The target is an invasion associated locus B family protein from Acuticoccus.

Target sequence: MAMMAIATAAALPTAPASAQDDNAWVKICNTDPKANKQLCLITQELRTDSGQFLASVAIRETPGEARKSLLVSVPVGMLIQPGVQLQIDGSKAEQARYSICFPNACYAELAIDAGFVTRLKAGGKLQLTTVNQQAKPVRFDLTLIGFTSAYDGEGINPQELQQKQADLQRQLEDKAQKMRDRLVAEQRKAVEESSQ

Starting nanobody, numbered sequentially along the chain: QVQLVESGGGLVQAGGSLRLSCAASGSLSSNYNRGWYRQAPGKQRELVAVISSGGSTKYADSVEGRSTISSDNAKNTVYLQLSSLKPEDTAVYYCNAHDVRFAGYSDTFGYWGQGTQVTVSS

Computed backbone of the complex, before any changes:
Amino acid sequence: MAMMAIATAAALPTAPASAQDDNAWVKICNTDPKANKQLCLITQELRTDSGQFLASVAIRETPGEARKSLLVSVPVGMLIQPGVQLQIDGSKAEQARYSICFPNACYAELAIDAGFVTRLKAGGKLQLTTVNQQAKPVRFDLTLIGFTSAYDGEGINPQELQQKQADLQRQLEDKAQKMRDRLVAEQRKAVEESSQ
Amino acid sequence: QVQLVESGGGLVQAGGSLRLSCAASGSLSSNYNRGWYRQAPGKQRELVAVISSGGSTKYADSVEGRSTISSDNAKNTVYLQLSSLKPEDTAVYYCNAHDVRFAGYSDTFGYWGQGTQVTVSS
């Protein structure tokens, strides 16, 4: 039984001037201080309409090396033993195994190779299925639209990512405040009209 | 570039208390967890405590019941209060900030302080 598939791809409203707003995937690279080599994460996240983090997927790789990982984060409160089941367009499920939980997410990992990346590039949807404490499946759907472009791109550094997330947070907070202000004004007007 | 600076370490008698502070040079987005790790000589670095941007916390078993992590968002500062200190708490304590999506890769994608020494004498 599927609970709810939340597939809020980061596809933006129809703002024609910004191609970045249409891509749910971002590539982030930095130098690994222990290996002195580039480490890249190609990642997408899902959020609620209010901006609360729900889930994410990242491909971890070092350019030029064959060994790669797929990293999954999901909400806490899931059963550990089933792990996270992964399917590309309904394919045979592959299991990512949990490794650690933090207060706001648990993390699972699956070793992958270039062939898996090729399948992601050819696919339309990556489905994550977890199992909650009531033994019910919980599904998260991520779009693969934009994956190839992000994966093959240059990427950004972590400071640029942090700035983009802080800017997004401010925009969401501003939008929520404007909505609250409008609702308060509408309520006040309705009360005034009913007392006349 | 965000920088993290620890303070409050030092020499403390067993059974005593200590409060560590970690100031960040700027605001971090809500995707960042803040926490404390420690590394004793000859051991791997281990989690001590972490707090999310929403205030949820997690503690290592070894300090559960005698530690408190808290934050002051106005000061961009996170605190770790340790009480009932034991000699095995002797370590370099590092503060950390990591993106919730990449918690396992915080050496590469996280922010770390330089560390502060805590020594608990018997």
């Amino acid at each position: 039984m599927a609970m709810m598939a939340i597939a809020t791809a980061a596809a933006l409203p129809t703002a024609p001037a910004s191609a970045q707003d249409d891509n749910a995937w971002v590539k982030i690279c930095n130098t690994d201080p222990k290996a002195n080599k580039q480490l890249c994460l190609i990642t997408q996240e899902l959020r609620t309409d209010s901006g609360q983090f729900l889930a994410s997927v990242a491909i971890r790789e070092t350019p030029g090396e064959a060994r790669k990982s797929l990293l999954v984060s999901v909400p806490v409160g899931m059963l550990i033993q089933p792990g996270v089941q992964l399917q590309i367009d309904g394919s045979k499920a592959e299991q990512a195994r949990y490794s650690i939980c933090f207060p706001n997410a648990c993390y699972a990992e699956l070793a992958i190779d270039a062939g898996f990346v090729t399948r992601l590039k050819a696919g339309g949807k990556l489905q994550l299925t977890t199992v909650n404490q009531q033994a019910k499946p919980v599904r998260f759907d991520l779009t693969l639209i934009g994956f190839t472009s992000a994966y093959d791109g240059e990427g950004i550094n972590p400071q640029e990512l942090q700035q983009k997330q802080a800017d997004l947070q401010r925009q969401l907070e501003d939008k929520a405040q404007k909505m609250r202000d409008r609702l308060v004004a509408e309520q006040r007007k309705a009360v005034e009209e009913s007392s006349q | 570039q965000v920088q993290l600076v620890e303070s409050g370490g030092g020499l403390v008698q067993a059974g005593g208390s200590l409060r560590l502070s970690c100031a960040a040079s700027g605001s971090l987005s809500s995707n960042y967890n803040r926490g404390w790790y420690r590394q004793a000589p000859g051991k791997q670095r281990e989690l001590v405590a972490v707090i999310s941007s929403g205030g949820s916390t997690k503690y290592a078993d070894s300090v559960e019941g005698r530690s408190t992590i808290s934050s002051d968002n106005a000061k961009n500062t996170v605190y770790l209060q340790l009480s009932s200190l034991k000699p095995e708490d002797t370590a370099v304590y590092y503060c950390n900030a990591h993106d919730v999506r990449f918690a396992g890769y915080s050496d590469t994608f996280g922010y770390w302080g330089q560390g502060t020494q805590v020594t608990v004498s018997s």

All structures and binding outcomes here are computed predictions, and none has been measured.

The first candidate is S52T, in CDR2, where the binder's serine rests against target N104. The predicted call on S52T is better. The threonine touches both P103 and N104 of the target, and binder S56 also meets P103, although binder V50 leaves it and binder N31 loses its hydrogen bond to target E45. The added methyl group probably fits this target loop more snugly. S52T becomes the running best.

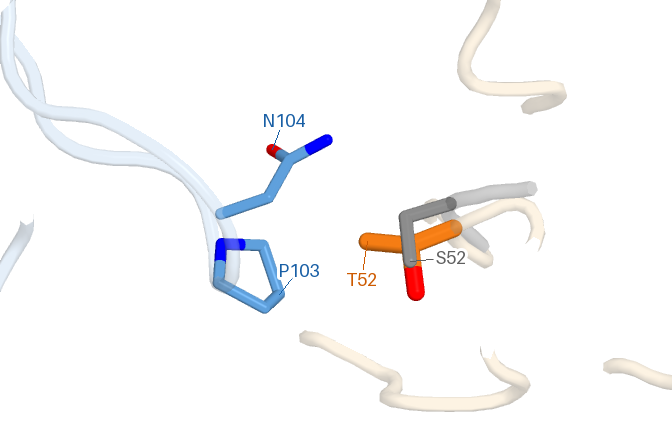
S52T beside target P103 and N104, with the old side chain gray, the new one orange and target residues blue. These views use one predicted model apiece and draw its polar contacts as dashes; some don't hold up in repeat predictions, and the text doesn't count them.

Y32D+S56N+Y105F changes all three CDRs. Binder Y32 grazes target Q162 and Q165, S56 touches target P103, and Y105 lies against target R60. Versus the running best, this variant is probably the weaker binder. F105 reaches target L41, A58, R60 and L71, but the pose shifts, and D32 and N56 only brush the target. In CDR3, H98, R101 and F102 lose contacts, while D99 comes close to the like-charged target E45. These costs may outweigh the phenylalanine's gains.

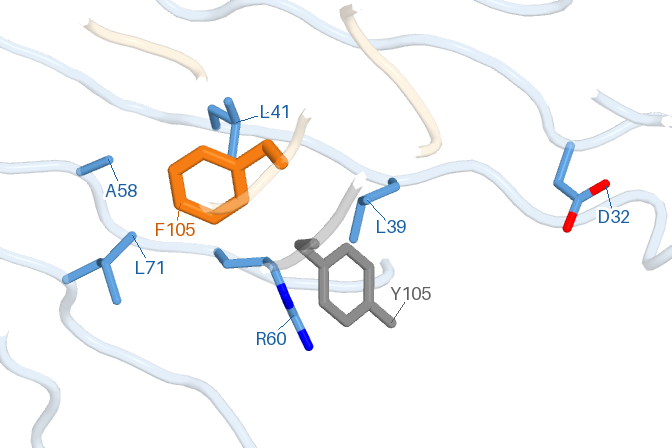
Y105F with target D32, L39, L41, A58, R60 and L71.

V100R replaces a CDR3 valine that touches target F53 and hydrogen-bonds through its backbone to target Y107. As a variant of the running best, V100R is predicted to bind more weakly. The arginine keeps those contacts and adds target N104, but brings a positive charge near target R47, and binder R101 comes away from target F53. Charge repulsion is the likely cause.

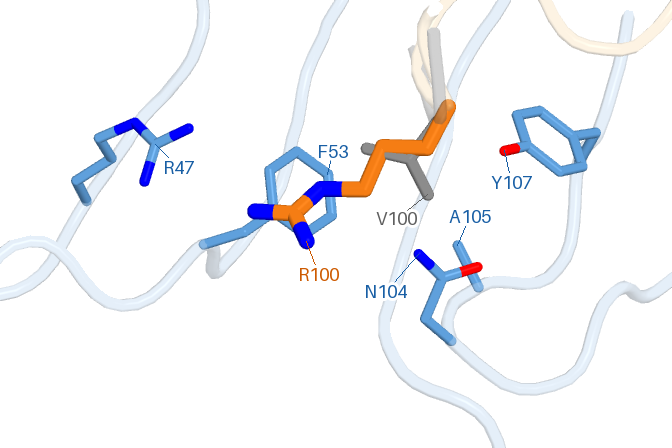
V100R with target R47, F53, N104, A105 and Y107.

In N33Q+D99G+A103I, the original binder residues all touch the target: N33 in CDR1 hydrogen-bonds to N104, D99 hydrogen-bonds to Q165, and A103 sits against F102 and Y107. The modelled interface after these mutations is far less stable. No reliable pose emerges, so new contacts cannot be read. Disturbed hydrogen bonds or crowding by the isoleucine could each contribute.

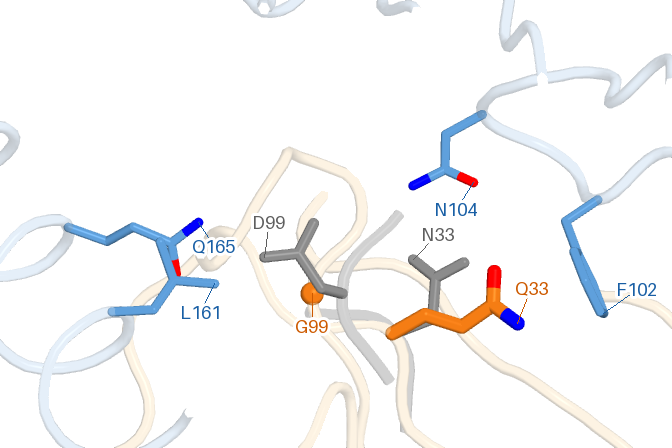
N33Q and D99G laid onto the earlier design's pose, with target F102, N104, L161 and Q165.

Next comes S27M+S30A+R101Y. In CDR1, the backbone of S27 hydrogen-bonds to target Q162, and S30 has no lasting contact. Binder R101 lies against target E45, F53 and S56 and forms a salt bridge with E45. The model predicts severely impaired binding and cannot place the variant with confidence. Tyrosine cannot replace the salt bridge, which makes R101Y a plausible cause, though it is not tested alone.

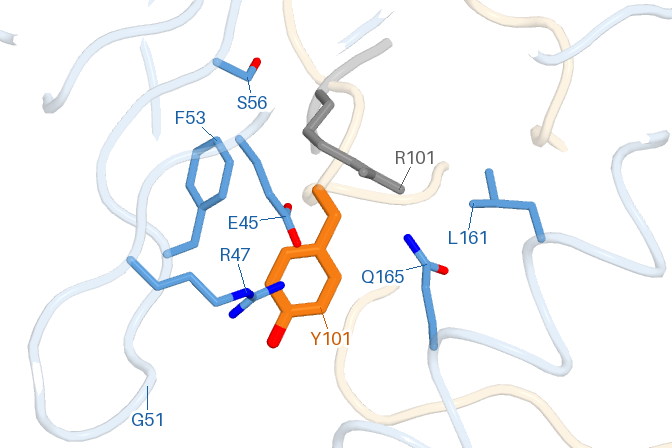
R101Y laid onto the earlier design's pose, with target E45, R47, G51, F53, S56, L161 and Q165.

D99Y+G104P+T108V lies wholly in CDR3. Binder D99 hydrogen-bonds to target Q165, G104 makes no steady contact, and T108 touches target N30 and L39, with a backbone hydrogen bond to N30. The computed call is better. Y99 hydrogen-bonds to target E45 as well as Q165, and P104 settles against target L71 and Y107. V108 keeps the threonine's contacts and adds target D32, while binder Y105 reaches target L41. Removing an acid near E45 and stiffening the loop with proline may both help, but their shares are unknown. All three mutations join S52T in the running best.

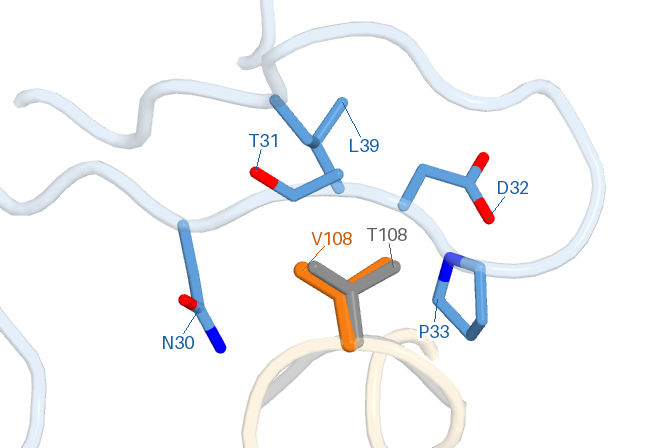
T108V with target N30, T31, D32, P33 and L39.

N31E+Y99F+Y111S alters three hydrogen-bonding binder residues: N31 bonds to target R47, Y99 to target E45 and Q165, and Y111 to target Q162. Versus the running best, this variant is probably about as good a binder. E31 touches target Q165 but sits near the like-charged E45, S111 loses contact, and F99 leans on L161 and Q162 in the target's helix. That new packing, along with binder V50 regaining target P103, may offset the lost bonds. The running best stays unchanged.

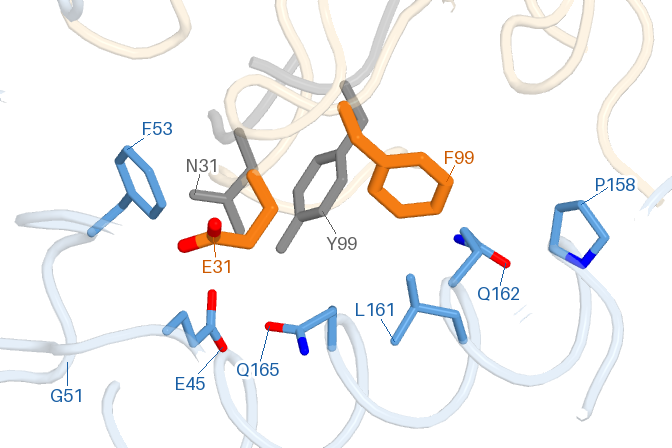
Y99F and N31E with target E45, G51, F53, P158, L161, Q162 and Q165.

N33T+F109H changes the binder asparagine bonded to target N104 and a CDR3 phenylalanine nestled among target I28, C29, N30, L39 and L41. This variant is expected to bind far more weakly than the running best, and it yields no dependable pose. Histidine is probably too polar for that largely hydrophobic patch, and threonine may be too short to reach N104. Either could account for the drop.

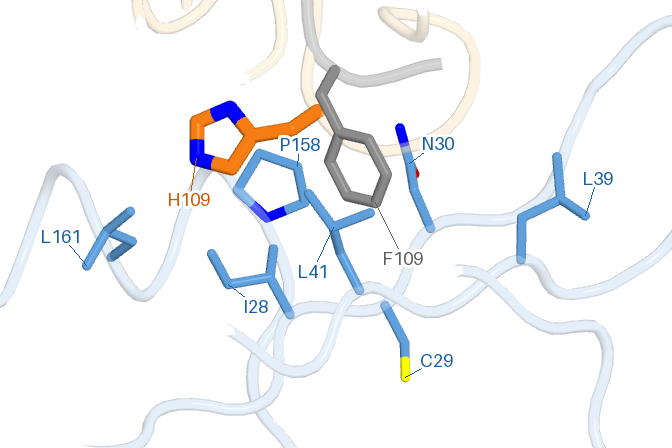
F109H with target I28, C29, N30, L39, L41, P158 and L161.

S53G+S56G removes two CDR2 side chains. Binder S53 has no steady contact, and S56 touches target P103. The interface after S53G+S56G is plausibly more stable. G53 still makes no contact and G56 only skims P103, so local contacts do not explain the gain. Farther away, binder N31 trades its bond to target R47 for bonds to the backbone of target G51 and F53, and rests against Q52. Binder Y99 and R101 lose bonds to target Q165 and S73, respectively. The flexible glycines may let the loops seat differently. Both enter the running best.

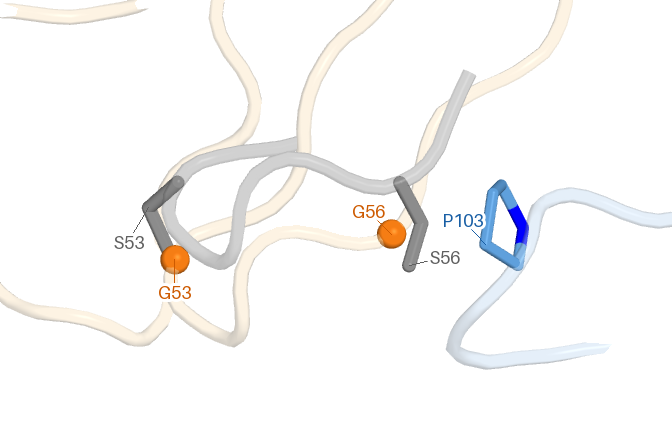
S56G and S53G with target P103.

N33S+P104R replaces the binder's hydrogen-bond partner for target N104 and the proline lying on target L71 and Y107. The model predicts greatly impaired binding. R104 forms a salt bridge with target E109 and touches target F102 and Y107, but leaves L71. S33 hardly reaches N104, and binder N31 loses its packing against target Q52 and F53. The new salt bridge apparently cannot make up for the lost hydrogen bond, the lost proline, or both.

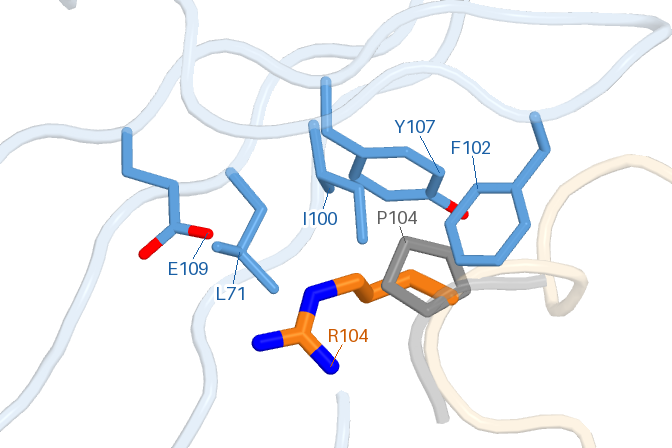
P104R with target L71, I100, F102, Y107 and E109.

In N31S+Y99H+A103L, the outgoing N31 bonds to the backbone of target G51 and F53, Y99 bonds to target E45 and R47, and A103 touches target F102 and Y107. The predicted call is far worse. S31 bonds to target R47 instead, and H99 makes only glancing contact. L103 moves toward target L71 and E109, while binder P104 loses L71 and binder Y105 loses target L41 and R60. The leucine may be displacing its neighbours, although the other mutations also give up contacts.

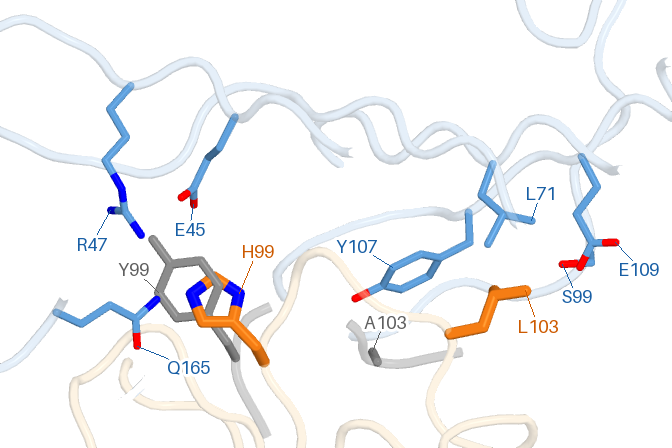
Y99H and A103L with target E45, R47, L71, S99, Y107, E109 and Q165.

A103L now appears alone, replacing the binder alanine that sits against target F102 and Y107. Versus the running best, the A103L variant is probably a much weaker binder. The leucine touches target L71 and Y107 but not F102. Binder S27 and Y32 gain contact with target Q162, while N31 loses its hold on target G51, Q52 and F53. The site seems too tight for leucine, whose bulk may shift the whole binder. This mutation alone could explain the previous candidate's result.

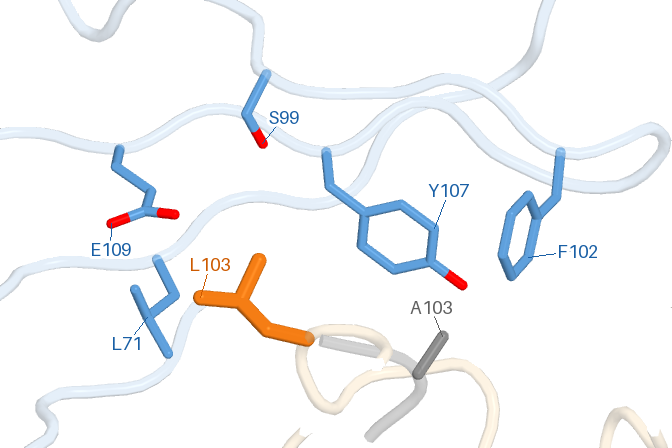
A103L with target L71, S99, F102, Y107 and E109.

G56I+Y105M changes a CDR2 glycine that grazes target P103 and a CDR3 tyrosine that lies on target L41, R60 and L71 and hydrogen-bonds to E109. As a variant of the running best, it is predicted to be a weaker binder. I56 makes fuller contact with P103, and M105 keeps the tyrosine's packing partners but cannot form its hydrogen bond. Losing the phenolic side chain, or the glycine's flexibility, may be responsible.

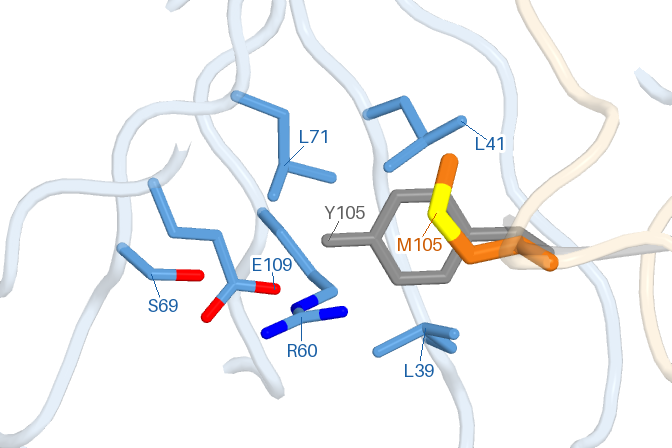
Y105M with target L39, L41, R60, S69, L71 and E109.

In H98V+V108H, binder H98 only brushes target F102, while V108 touches target N30, D32 and L39 and bonds to N30 through its backbone. The interface after these mutations is plausibly about as stable as before. V98 makes no lasting contact. H108 keeps the backbone bond, touches target T31, D32 and L39, and hydrogen-bonds to the backbone of target K37. Binder A103 loses target Y107, and binder Y105 loses its bond to E109. Gains and losses appear to balance, and neither mutation is kept.

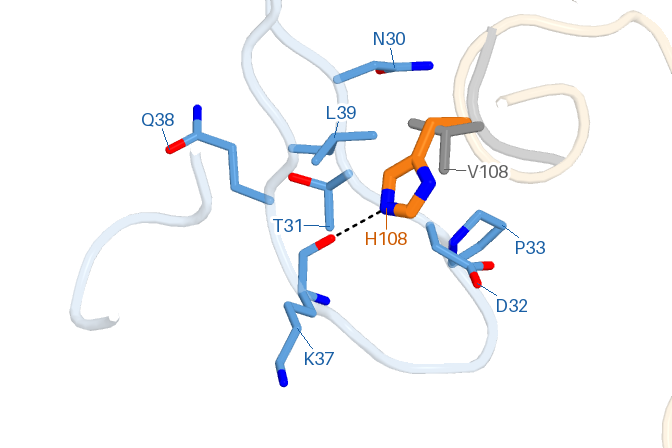
V108H with target N30, T31, D32, P33, K37, Q38 and L39.

Y99A+A103G shrinks the binder tyrosine bonded to target E45 and R47 and the alanine against target F102 and Y107. The model predicts impaired binding. A99 no longer holds any contact, G103 scarcely meets the two aromatic rings, and binder K58 loses its bond to the backbone of target C101. The smaller residues probably leave useful space unfilled.

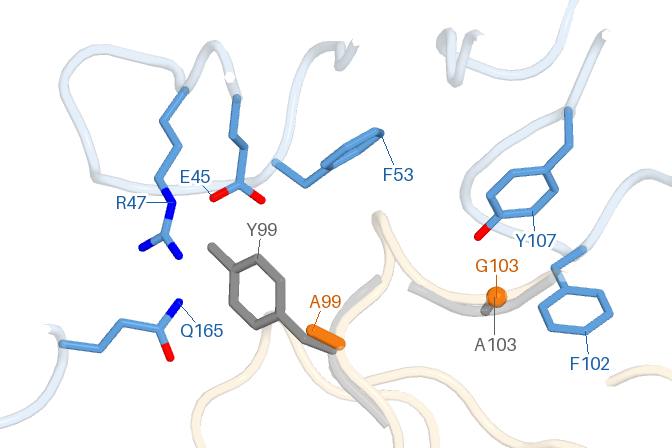
Y99A and A103G with target E45, R47, F53, F102, Y107 and Q165.

The best design overall carries S52T+S53G+S56G+D99Y+G104P+T108V. It is predicted to bind far better than the starting nanobody, with a confidently modelled interface.

Final sequence: QVQLVESGGGLVQAGGSLRLSCAASGSLSSNYNRGWYRQAPGKQRELVAVITGGGGTKYADSVEGRSTISSDNAKNTVYLQLSSLKPEDTAVYYCNAHYVRFAPYSDVFGYWGQGTQVTVSS

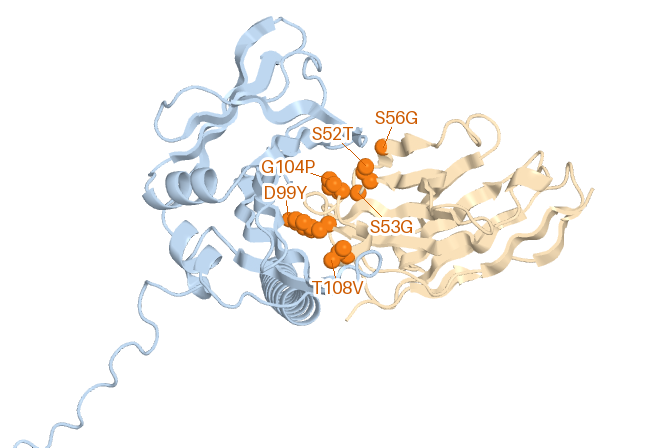
The final complex, with the target pale blue, the binder pale orange and side chains that differ from the start as orange spheres.

The predictions favor a binder whose CDR3 covers the target's strands with closely fitted side chains. Binder F102 and F109 supply hydrophobic rings for the patch around target I28 and L41, and Y105 spans target L41, R60 and L71. Binder position 103 appears to need alanine's small size against target F102 and Y107, with proline beside it at 104. Near target E45 and R47, the favored arrangement is an aromatic residue at 99, an uncharged valine at 100 and a salt-bridging arginine at 101. Binder D107 pairs with target K34, while position 108 seems more tolerant, since threonine, valine and histidine all keep its backbone bond to target N30.

Outside CDR3, the predictions favor binder T52 against target P103 and N104, glycines at 53 and 56 taken together, and N31 bonded to the backbone of the target's G51–F53 loop. Binder N33 is worth keeping for its bond to target N104: every candidate replacing it is predicted to bind far more weakly, though each carries other mutations. The clearest things to avoid are leucine's bulk at binder position 103 and a positive charge at 100. Replacing binder R101, Y105 or F109 also looks unfavorable, on the weaker evidence of combined mutations.